# Replacements in a nanobody against the KH domain of ribosomal protein uS3

An isoleucine on a strand of the target offers the starting nanobody both a backbone to hydrogen-bond with and a side chain for a binder leucine to lean on. The target is the type-2 KH domain of small ribosomal subunit protein uS3 from Wigglesworthia glossinidia brevipalpis. Nothing here is measured: all structures and effects on binding are computed.

Target sequence: VREFLKKSLSKAYVSKLIIERPAKSIRINIYTARPGIVIGRKGEDVDKLRKEISNITGVPAQISITEIK

Starting nanobody: QVQLVESGGGSVQAGGSLRLSCAASGQTIEDYTVGWFRQAPGKEREGVAALREKRGLTYYADSVKGRFTVSLDNAKNTVYLQMNSLKPEDTALYYCAATDRDISRPFDPEEYDYWGQGTQVTVSA

In silico complex, binder last:
């Protein structure tokens, strides 16, 4: 999962990536100065990312984005 | 059309906690992006946290990450902002806002169509 995320977010200026595994789910915490690149047009990119992570891990995925100034 | 009413504001000492509520009526808020904004006197309104529940997405400003948590209680049609470890710098009028559009700038107030009236949070040293 971490290597997939590093590749998928390689151009999104991510400063920190924290992966948590709460009971029967996965939470991805993305810290970026450019949240718009992660989110994509009308949220399409982040929704696709969430679905791909859920497919890879077999559990529901949640994404939290923190905007760094 | 959705109507939003904030509550839960008040005065607290630094280090304390408050939970703000954004009660929605008219529509199921789970289908919306909901954002929390704040405005201190003499400052611009700034985004604090946002939630797109059905997409499993949350957003936080760096200044509140780890201290604030946004969540939704679908049965009560209410979005919460749990604020822990409060600081005097968190003193502001807090607003909830909502839109049913998918957005790429969750902390841009212009992205949101519906707004509450605000609830005051005051944190004393």
């Amino acid at each position: 999962v971490r290597e997939f995320l590093k590749k998928s977010l390689s151009k999104a200026y991510v400063s920190k990536l924290i992966i948590e595994r709460p009971a029967k789910s996965i939470r991805i915490n993305i810290y970026t100065a450019r949240p718009g690149i992660v989110i994509g047009r009308k949220g399409e990119d982040v929704d696709k990312l969430r679905k791909e992570i859920s497919n890879i891990t077999g559990v529901p995925a949640q994404i939290s984005i923190t905007e760094i100034k | 059309q959705v109507q939003l009413v904030e509550s839960g504001g008040g005065s607290v000492q630094a280090g304390g906690s408050l939970r703000l509520s954004c009660a929605a009526s008219g529509q199921t808020i789970e289908d919306y992006t909901v954002g929390w904004f704040r405005q201190a006197p003499g400052k611009e309104r700034e985004g604090v946290a946002a939630l797109r529940e059905k997409r499993g997405l949350t957003y936080y400003a760096d200044s509140v990450k780890g201290r604030f948590t946004v969540s939704l209680d679908n049965a009560k049609n209410t979005v919460y902002l749990q604020m822990n470890s409060l600081k005097p710098e968190d003193t502001a009028l807090y607003y909830c806002a909502a839109t049913d559009r998918d957005i790429s700038r969750p902390f841009d107030p212009e992205e949101y169509d519906y707004w509450g009236q605000g609830t005051q949070v005051t944190v004393s040293a």

Numbering is sequential along each chain, with no antibody scheme. The isoleucine is target Ile63, and its strand, through Ile65 and Glu67, pairs backbone to backbone with binder Gly56 and Thr58 in CDR2 and Tyr60 and Asp62 in the framework. Every replacement below is in the binder.

## Thr58 to Asn, Ser104 to Trp

Thr58 pairs with the backbone of target Ile63 and Ile65 and hydrogen-bonds to Ser64, while Ser104 in CDR3 grazes the target around Ile39 and Lys42. This candidate ranks far lower than the start. It has no reliable binding pose, so contacts cannot explain the loss.

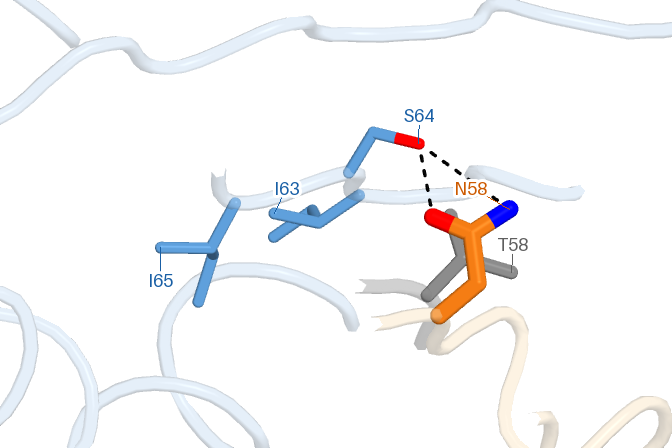
Thr58 to Asn beside target Ile63, Ser64 and Ile65, with the old side chain gray, the new one orange and target residues blue. Each close-up shows one of several predicted models, with close polar atoms joined by dashes; the text counts only contacts that most of the models share.

## Gly56 to Pro, Ser104 to Gly

Gly56 bonds to the backbone of target Ile63, and Ser104 sits at the interface's edge. The calculation strongly disfavors the pair and leaves the pose uncertain. Proline may distort the strand pairing, though its effect is not isolated.

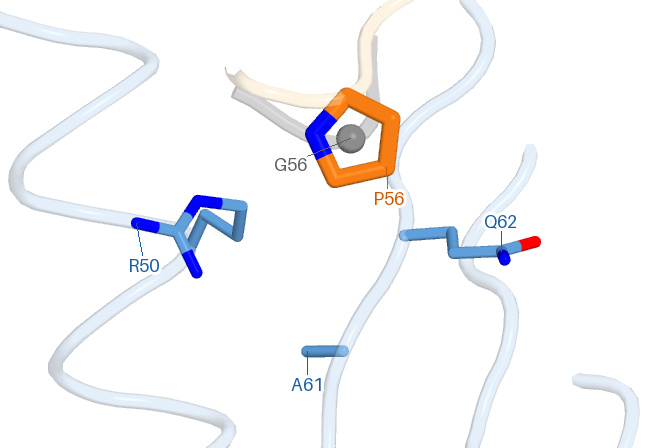
Gly56 to Pro near target Arg50, Ala61 and Gln62.

## Arg55 to Tyr, Leu57 to Ile

In CDR2, Arg55 forms a salt bridge with target Asp47, and Leu57 rests against target Val46 and Ile63. Predicted affinity is about the same, and the start remains the running best. Tyr55 loses the salt bridge but keeps a backbone hydrogen bond to target Arg50, while Ile57 retains only Val46. The charge pair thus appears dispensable.

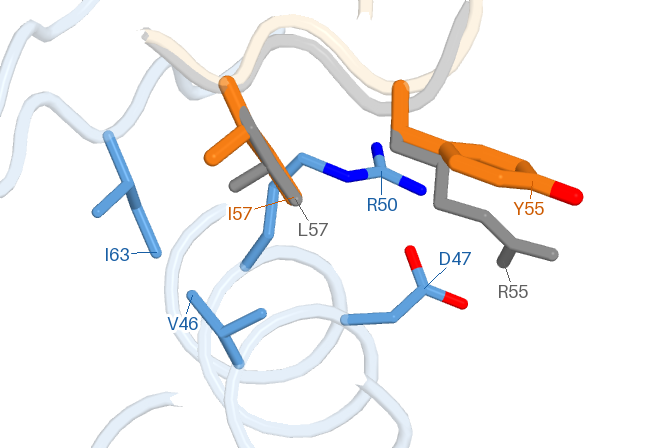
Arg55 to Tyr and Leu57 to Ile with target Val46, Asp47, Arg50 and Ile63.

## Arg55 to Asp, Thr58 to Ile

Arg55 complements target Asp47, and Thr58 hydrogen-bonds to target Ser64. The candidate comes out far behind in the prediction, with no dependable pose. Placing like charges together and removing a hydroxyl could each contribute.

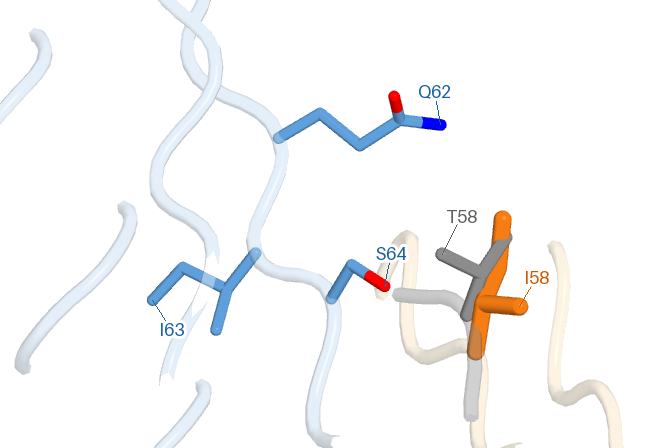
Thr58 to Ile next to target Gln62, Ile63 and Ser64.

## Leu57 to Phe, Thr58 to Ser

Leu57 covers target Val46 and Ile63, and Thr58 lies along the target strand. Predicted affinity is lower, and the binder's placement is unresolved. The ring may fit this aliphatic patch poorly, or serine may support a strand less well than threonine.

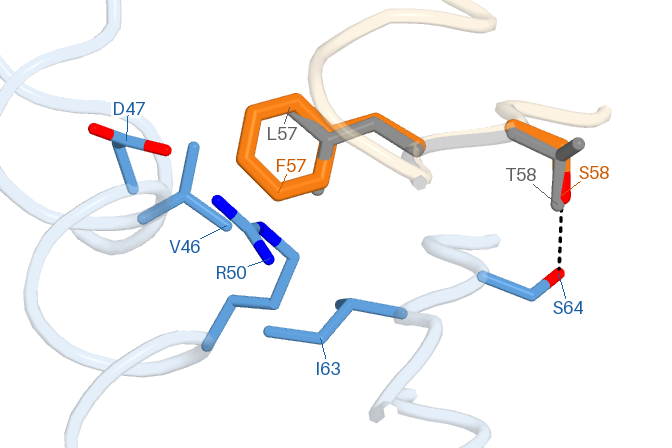
Leu57 to Phe and Thr58 to Ser among target Val46, Asp47, Ile63 and Ser64.

## Gly56 to Tyr, Leu57 to Lys

Gly56 and Leu57 both meet target Ile63, by backbone bonding and packing respectively. Their replacement is computed to be very unfavorable. No trustworthy pose emerges, but a lysine charge against nonpolar side chains is a plausible cost.

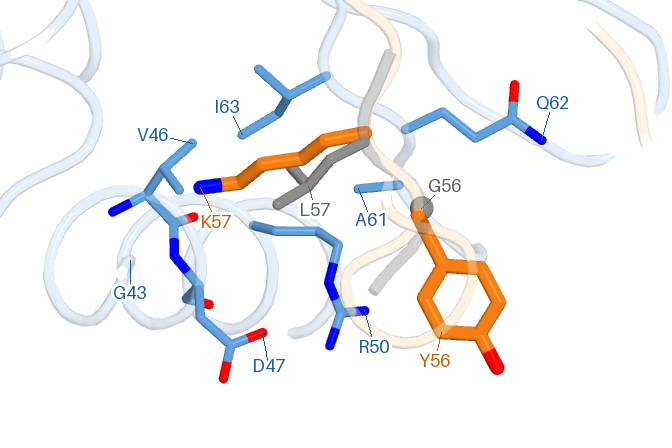
Gly56 to Tyr and Leu57 to Lys, laid onto the earlier design's pose, near target Val46, Arg50, Gln62 and Ile63.

## Leu57 to Ile, Thr58 to Val

Leu57 touches target Val46 and Ile63, while Thr58 reaches target Ser64. The pair ranks far lower and cannot be placed with confidence. Valine has threonine's shape without its hydroxyl. Since Ile57 also appears in the candidate that ties with the start, the missing hydroxyl is the likelier cause.

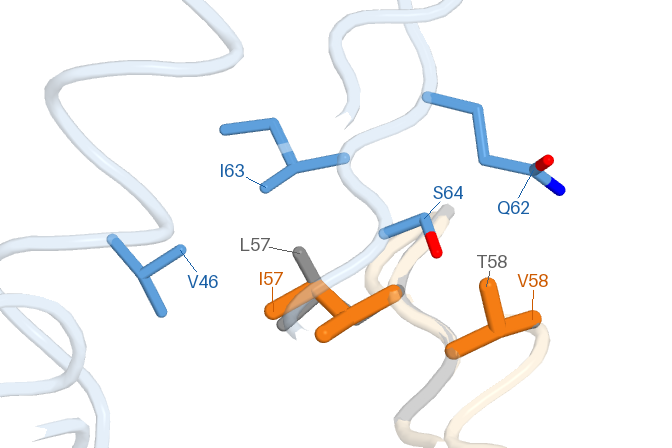
Leu57 to Ile and Thr58 to Val with target Val46, Gln62, Ile63 and Ser64.

## Gly56 to Ser, Pro106 to Val

Gly56 pairs with target Ile63, and Pro106 in CDR3 leans on target Ile39. Predicted affinity is much lower. With the pose undetermined, one possible reason is that CDR3 loosens without its rigid proline.

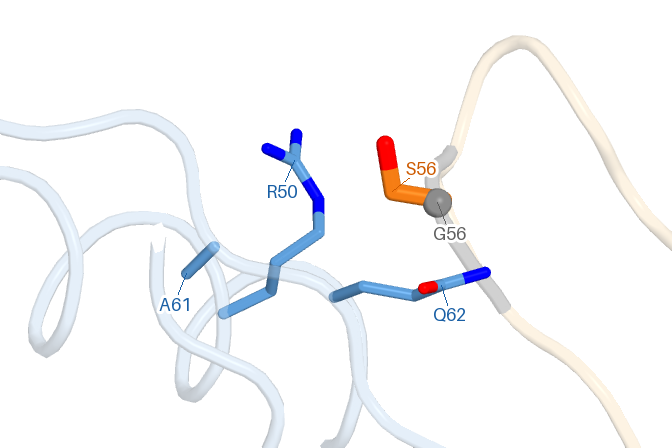
Gly56 to Ser beside target Arg50, Ala61 and Gln62.

## Gly56 to Leu, Asp102 to Asn

Gly56 offers only backbone to target Ile63, and Asp102 in CDR3 lies against target Lys42. This candidate comes out ahead in the prediction and becomes the running best, carrying both replacements forward. Leu56 keeps the backbone bond and adds packing against target Gln62, while Asn102 stays against Lys42. The added packing may explain the gain, but neither replacement is tested alone.

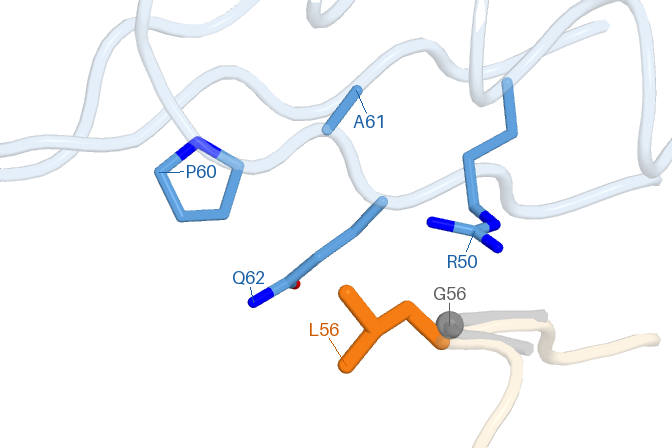
Gly56 to Leu among target Arg50, Pro60, Ala61 and Gln62.

## Thr58 to Ser, Ser104 to Tyr

Thr58 bonds to the target strand, and Ser104 skims the target from Ile39 to Gly43. Against the new running best, the candidate ranks far lower and lacks a settled pose. Serine may weaken the strand, or tyrosine may crowd the target loop.

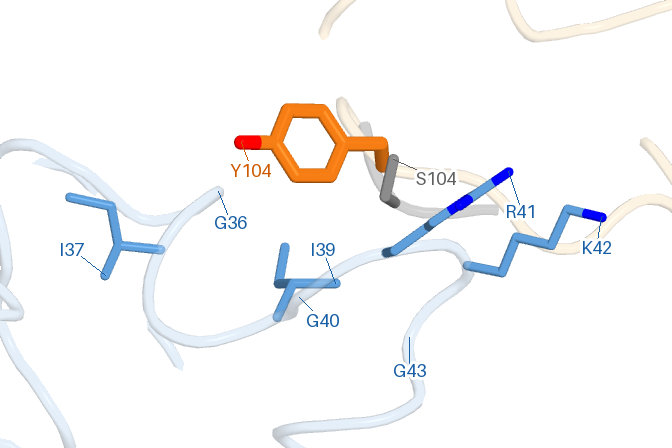
Ser104 to Tyr near target Gly36, Ile39, Gly40, Arg41 and Lys42.

## Thr58 to Pro, Tyr59 to Val

Thr58 pairs with target Ile63 and Ile65, and its CDR2 neighbor Tyr59 covers target Ile39 and Ile65. The calculation heavily disfavors the change and gives no reliable pose. Proline lacks the amide hydrogen used in strand pairing, and valine has less reach than tyrosine, so both may hurt.

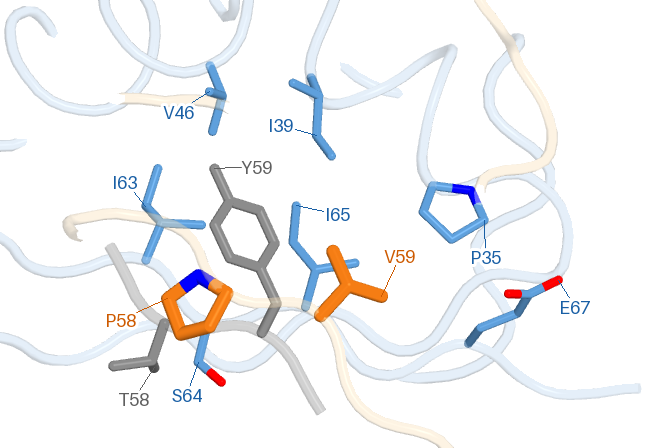
Thr58 to Pro and Tyr59 to Val with target Ile39, Ile63, Ser64 and Ile65.

## Thr58 to Asp, Ser104 to Leu

Thr58 hydrogen-bonds to target Ser64, while Ser104 brushes the loop around target Lys42. The candidate falls far behind in the prediction, its placement uncertain. Aspartate is a poor strand former, which may account for part of the loss.

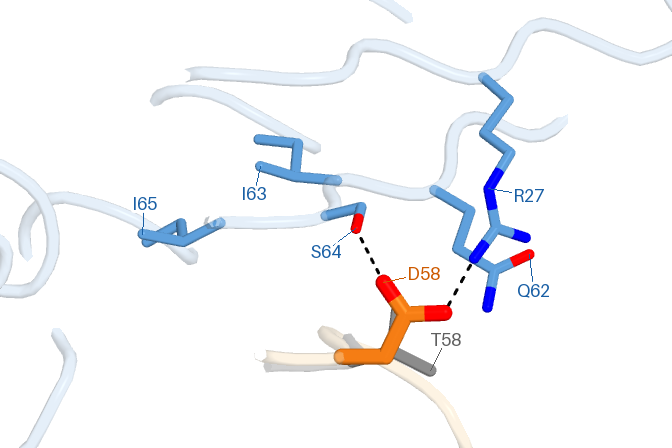
Thr58 to Asp beside target Arg27, Gln62, Ser64 and Ile65.

## Leu56 to Trp, Ile103 to Tyr

Leu56 rests on target Gln62, and Ile103 in CDR3 lightly contacts target Ile39, Lys42 and Gly43. The pair is computed to be unfavorable. Trp56 keeps leucine's contacts and adds target Arg50, whereas Tyr103 only grazes Ile39. These mixed changes do not clearly explain the result.

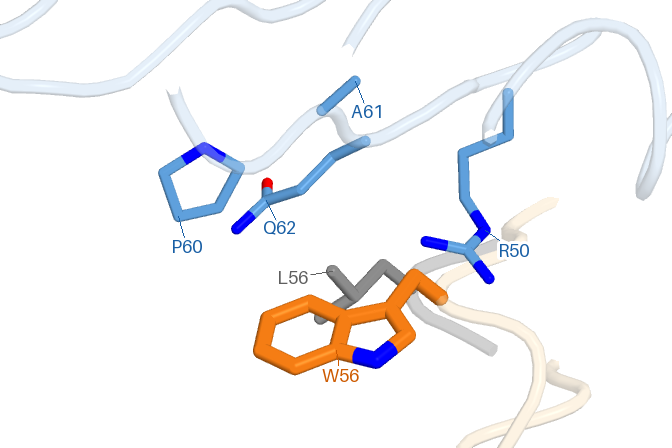
Leu56 to Trp among target Arg50, Pro60, Ala61 and Gln62.

## Arg52 to Tyr, Tyr59 to Lys

Arg52 in CDR2 just reaches target Lys42, and Tyr59 lies over target Ile39 and Ile65. Predicted affinity is far lower, with no convincing pose. Lysine is probably a poor substitute for a ring on those hydrophobic residues.

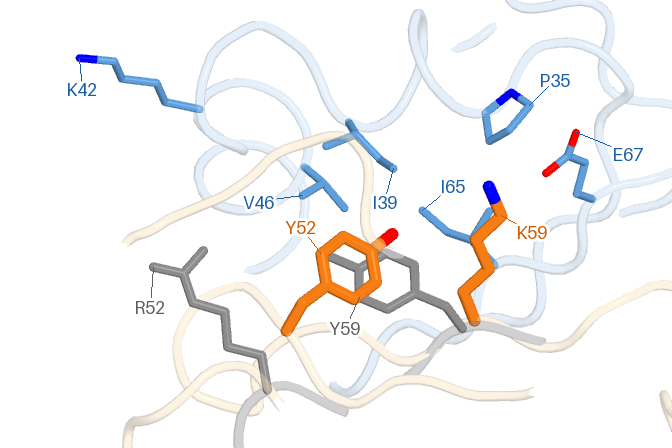
Arg52 to Tyr and Tyr59 to Lys, laid onto the earlier design's pose, near target Ile39, Lys42, Ile65 and Glu67.

## Arg55 to Leu, Thr99 to Ile

Arg55 holds its salt bridge to target Asp47, while Thr99 in CDR3 has no lasting target contact. The calculation strongly favors this candidate, and both replacements join the running best.

Leu55 packs against Asp47 on the target helix and keeps its backbone bond to target Arg50. Nearby, binder Leu57 gains contact with target Ile65, and binder Tyr59 now touches target Pro35 and hydrogen-bonds to Glu67. Leucine may let CDR2 seat more closely. Ile99 makes no steady contact either, but it could act through the shape of CDR3, so the credit belongs to the pair.

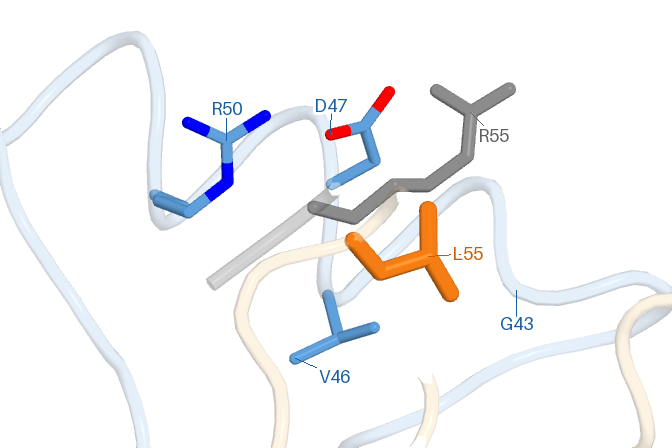
Arg55 to Leu beside target Gly43, Val46, Asp47 and Arg50.

## Tyr59 to Lys, Phe107 to Leu

Tyr59 now spans target Pro35, Ile39, Ile65 and Glu67, the last of which Phe107 in CDR3 also grazes. The candidate ranks far lower, and its pose is unresolved. Lys59 again accompanies a large loss, suggesting that a possible charge pair with Glu67 cannot replace the ring's packing.

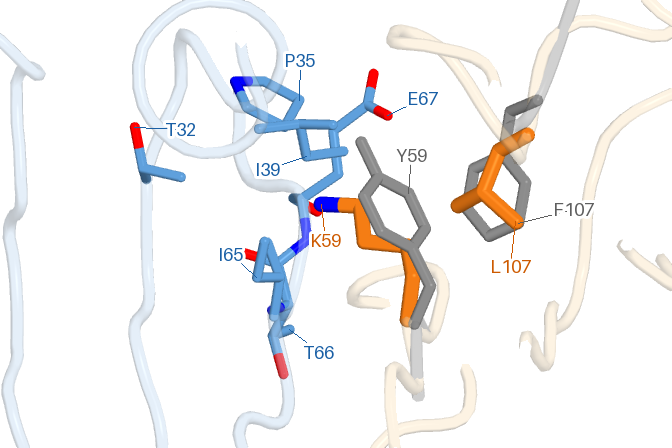
Tyr59 to Lys and Phe107 to Leu, laid onto the earlier design's pose, with target Pro35, Ile39, Ile65 and Glu67.

## Leu56 to Tyr, Asn102 to Arg

In the running best, Leu56 leans on target Arg50, and Asn102 touches target Lys42 and hydrogen-bonds to its backbone. The change is computed to be highly unfavorable. Tyr56 keeps leucine's contacts and adds target Gln62, while Arg102 stays against Lys42 but loses the hydrogen bond. That loss and the neighboring positive charges may be responsible, although the ring could also contribute.

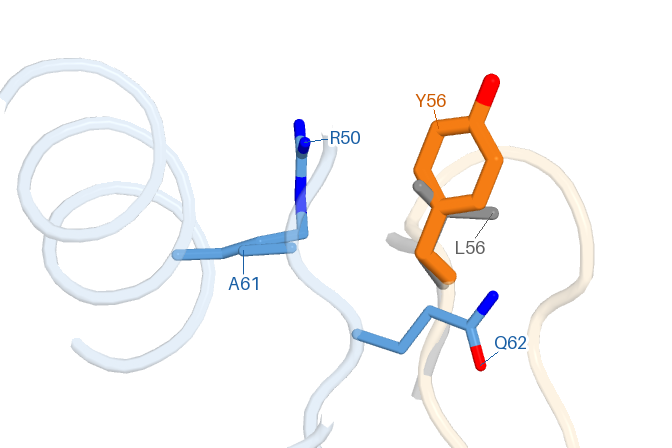
Leu56 to Tyr next to target Arg50, Ala61 and Gln62.

## Leu56 to Asp, Thr58 to Trp

Leu56 contacts target Arg50 and, like Thr58, pairs with the target strand. This candidate comes out far behind in the prediction and has no dependable pose. Losing leucine's nonpolar surface and threonine's hydroxyl may outweigh any attraction between aspartate and Arg50.

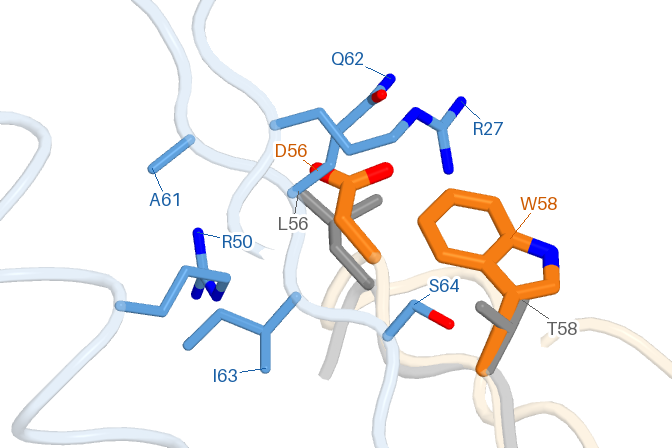
Leu56 to Asp and Thr58 to Trp near target Arg27, Arg50, Gln62 and Ser64.

## Leu56 to Trp, Thr58 to Tyr

Leu56 sits against target Arg50, and Thr58 hydrogen-bonds to target Ser64. Predicted affinity is lower, though both positions keep their backbone pairing. Trp56 shifts onto target Ser25, Pro60, Ala61 and Gln62, and Tyr58 lies against Gln62 and Ser64 without the hydrogen bond to the serine.

Elsewhere, binder Leu57 loses target Ile65, and binder Tyr59 loses target Pro35 and its bond to Glu67. The rings seem to find room at the expense of their neighbors' fit.

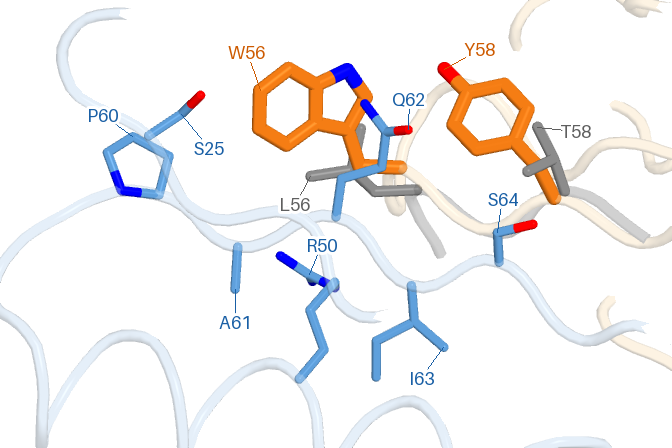
Leu56 to Trp and Thr58 to Tyr among target Ser25, Pro60, Gln62 and Ser64.

## The final design

The overall best carries Arg55 to Leu, Gly56 to Leu, Thr99 to Ile and Asp102 to Asn. It ranks far higher than the start, and its interface is predicted with moderate confidence.

Final sequence: QVQLVESGGGSVQAGGSLRLSCAASGQTIEDYTVGWFRQAPGKEREGVAALREKLLLTYYADSVKGRFTVSLDNAKNTVYLQMNSLKPEDTALYYCAAIDRNISRPFDPEEYDYWGQGTQVTVSA

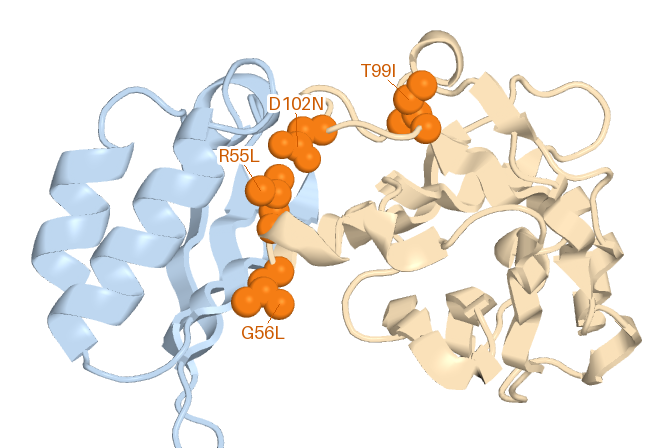
The whole final complex, with the target pale blue, the binder pale orange and side chains that differ from the start as orange spheres.

## What this target wants from a binder

The predictions favor a binder whose backbone at positions 56, 58, 60 and 62 pairs with the target strand from Ile63 to Glu67. Binder Lys65, never varied, adds framework hydrogen bonds to target Asn29 and Ser64. Since all replacements come in pairs, the preferences at single positions are inferences.

In CDR2, the favored pattern is leucine at 55, 56 and 57, covering target Val46, Asp47, Arg50, Ile63 and Ile65. Threonine at 58 combines a preference for strands with a hydroxyl for target Ser64, and every candidate replacing it ranks lower. Tyrosine at 59 supplies a ring for target Pro35, Ile39 and Ile65 and a hydrogen bond to Glu67. In CDR3, the favored design has asparagine at 102 against target Lys42, proline at 106 against target Ile39, and isoleucine at 99 with no direct contact.

The calculations disfavor candidates with proline in the pairing strand, lysine at 57 or 59, aromatic rings at 56, arginine at 102 or a replacement of Ser104. Overall, they favor intact backbone pairing with medium-sized nonpolar packing beside it, and they do not require a salt bridge to target Asp47.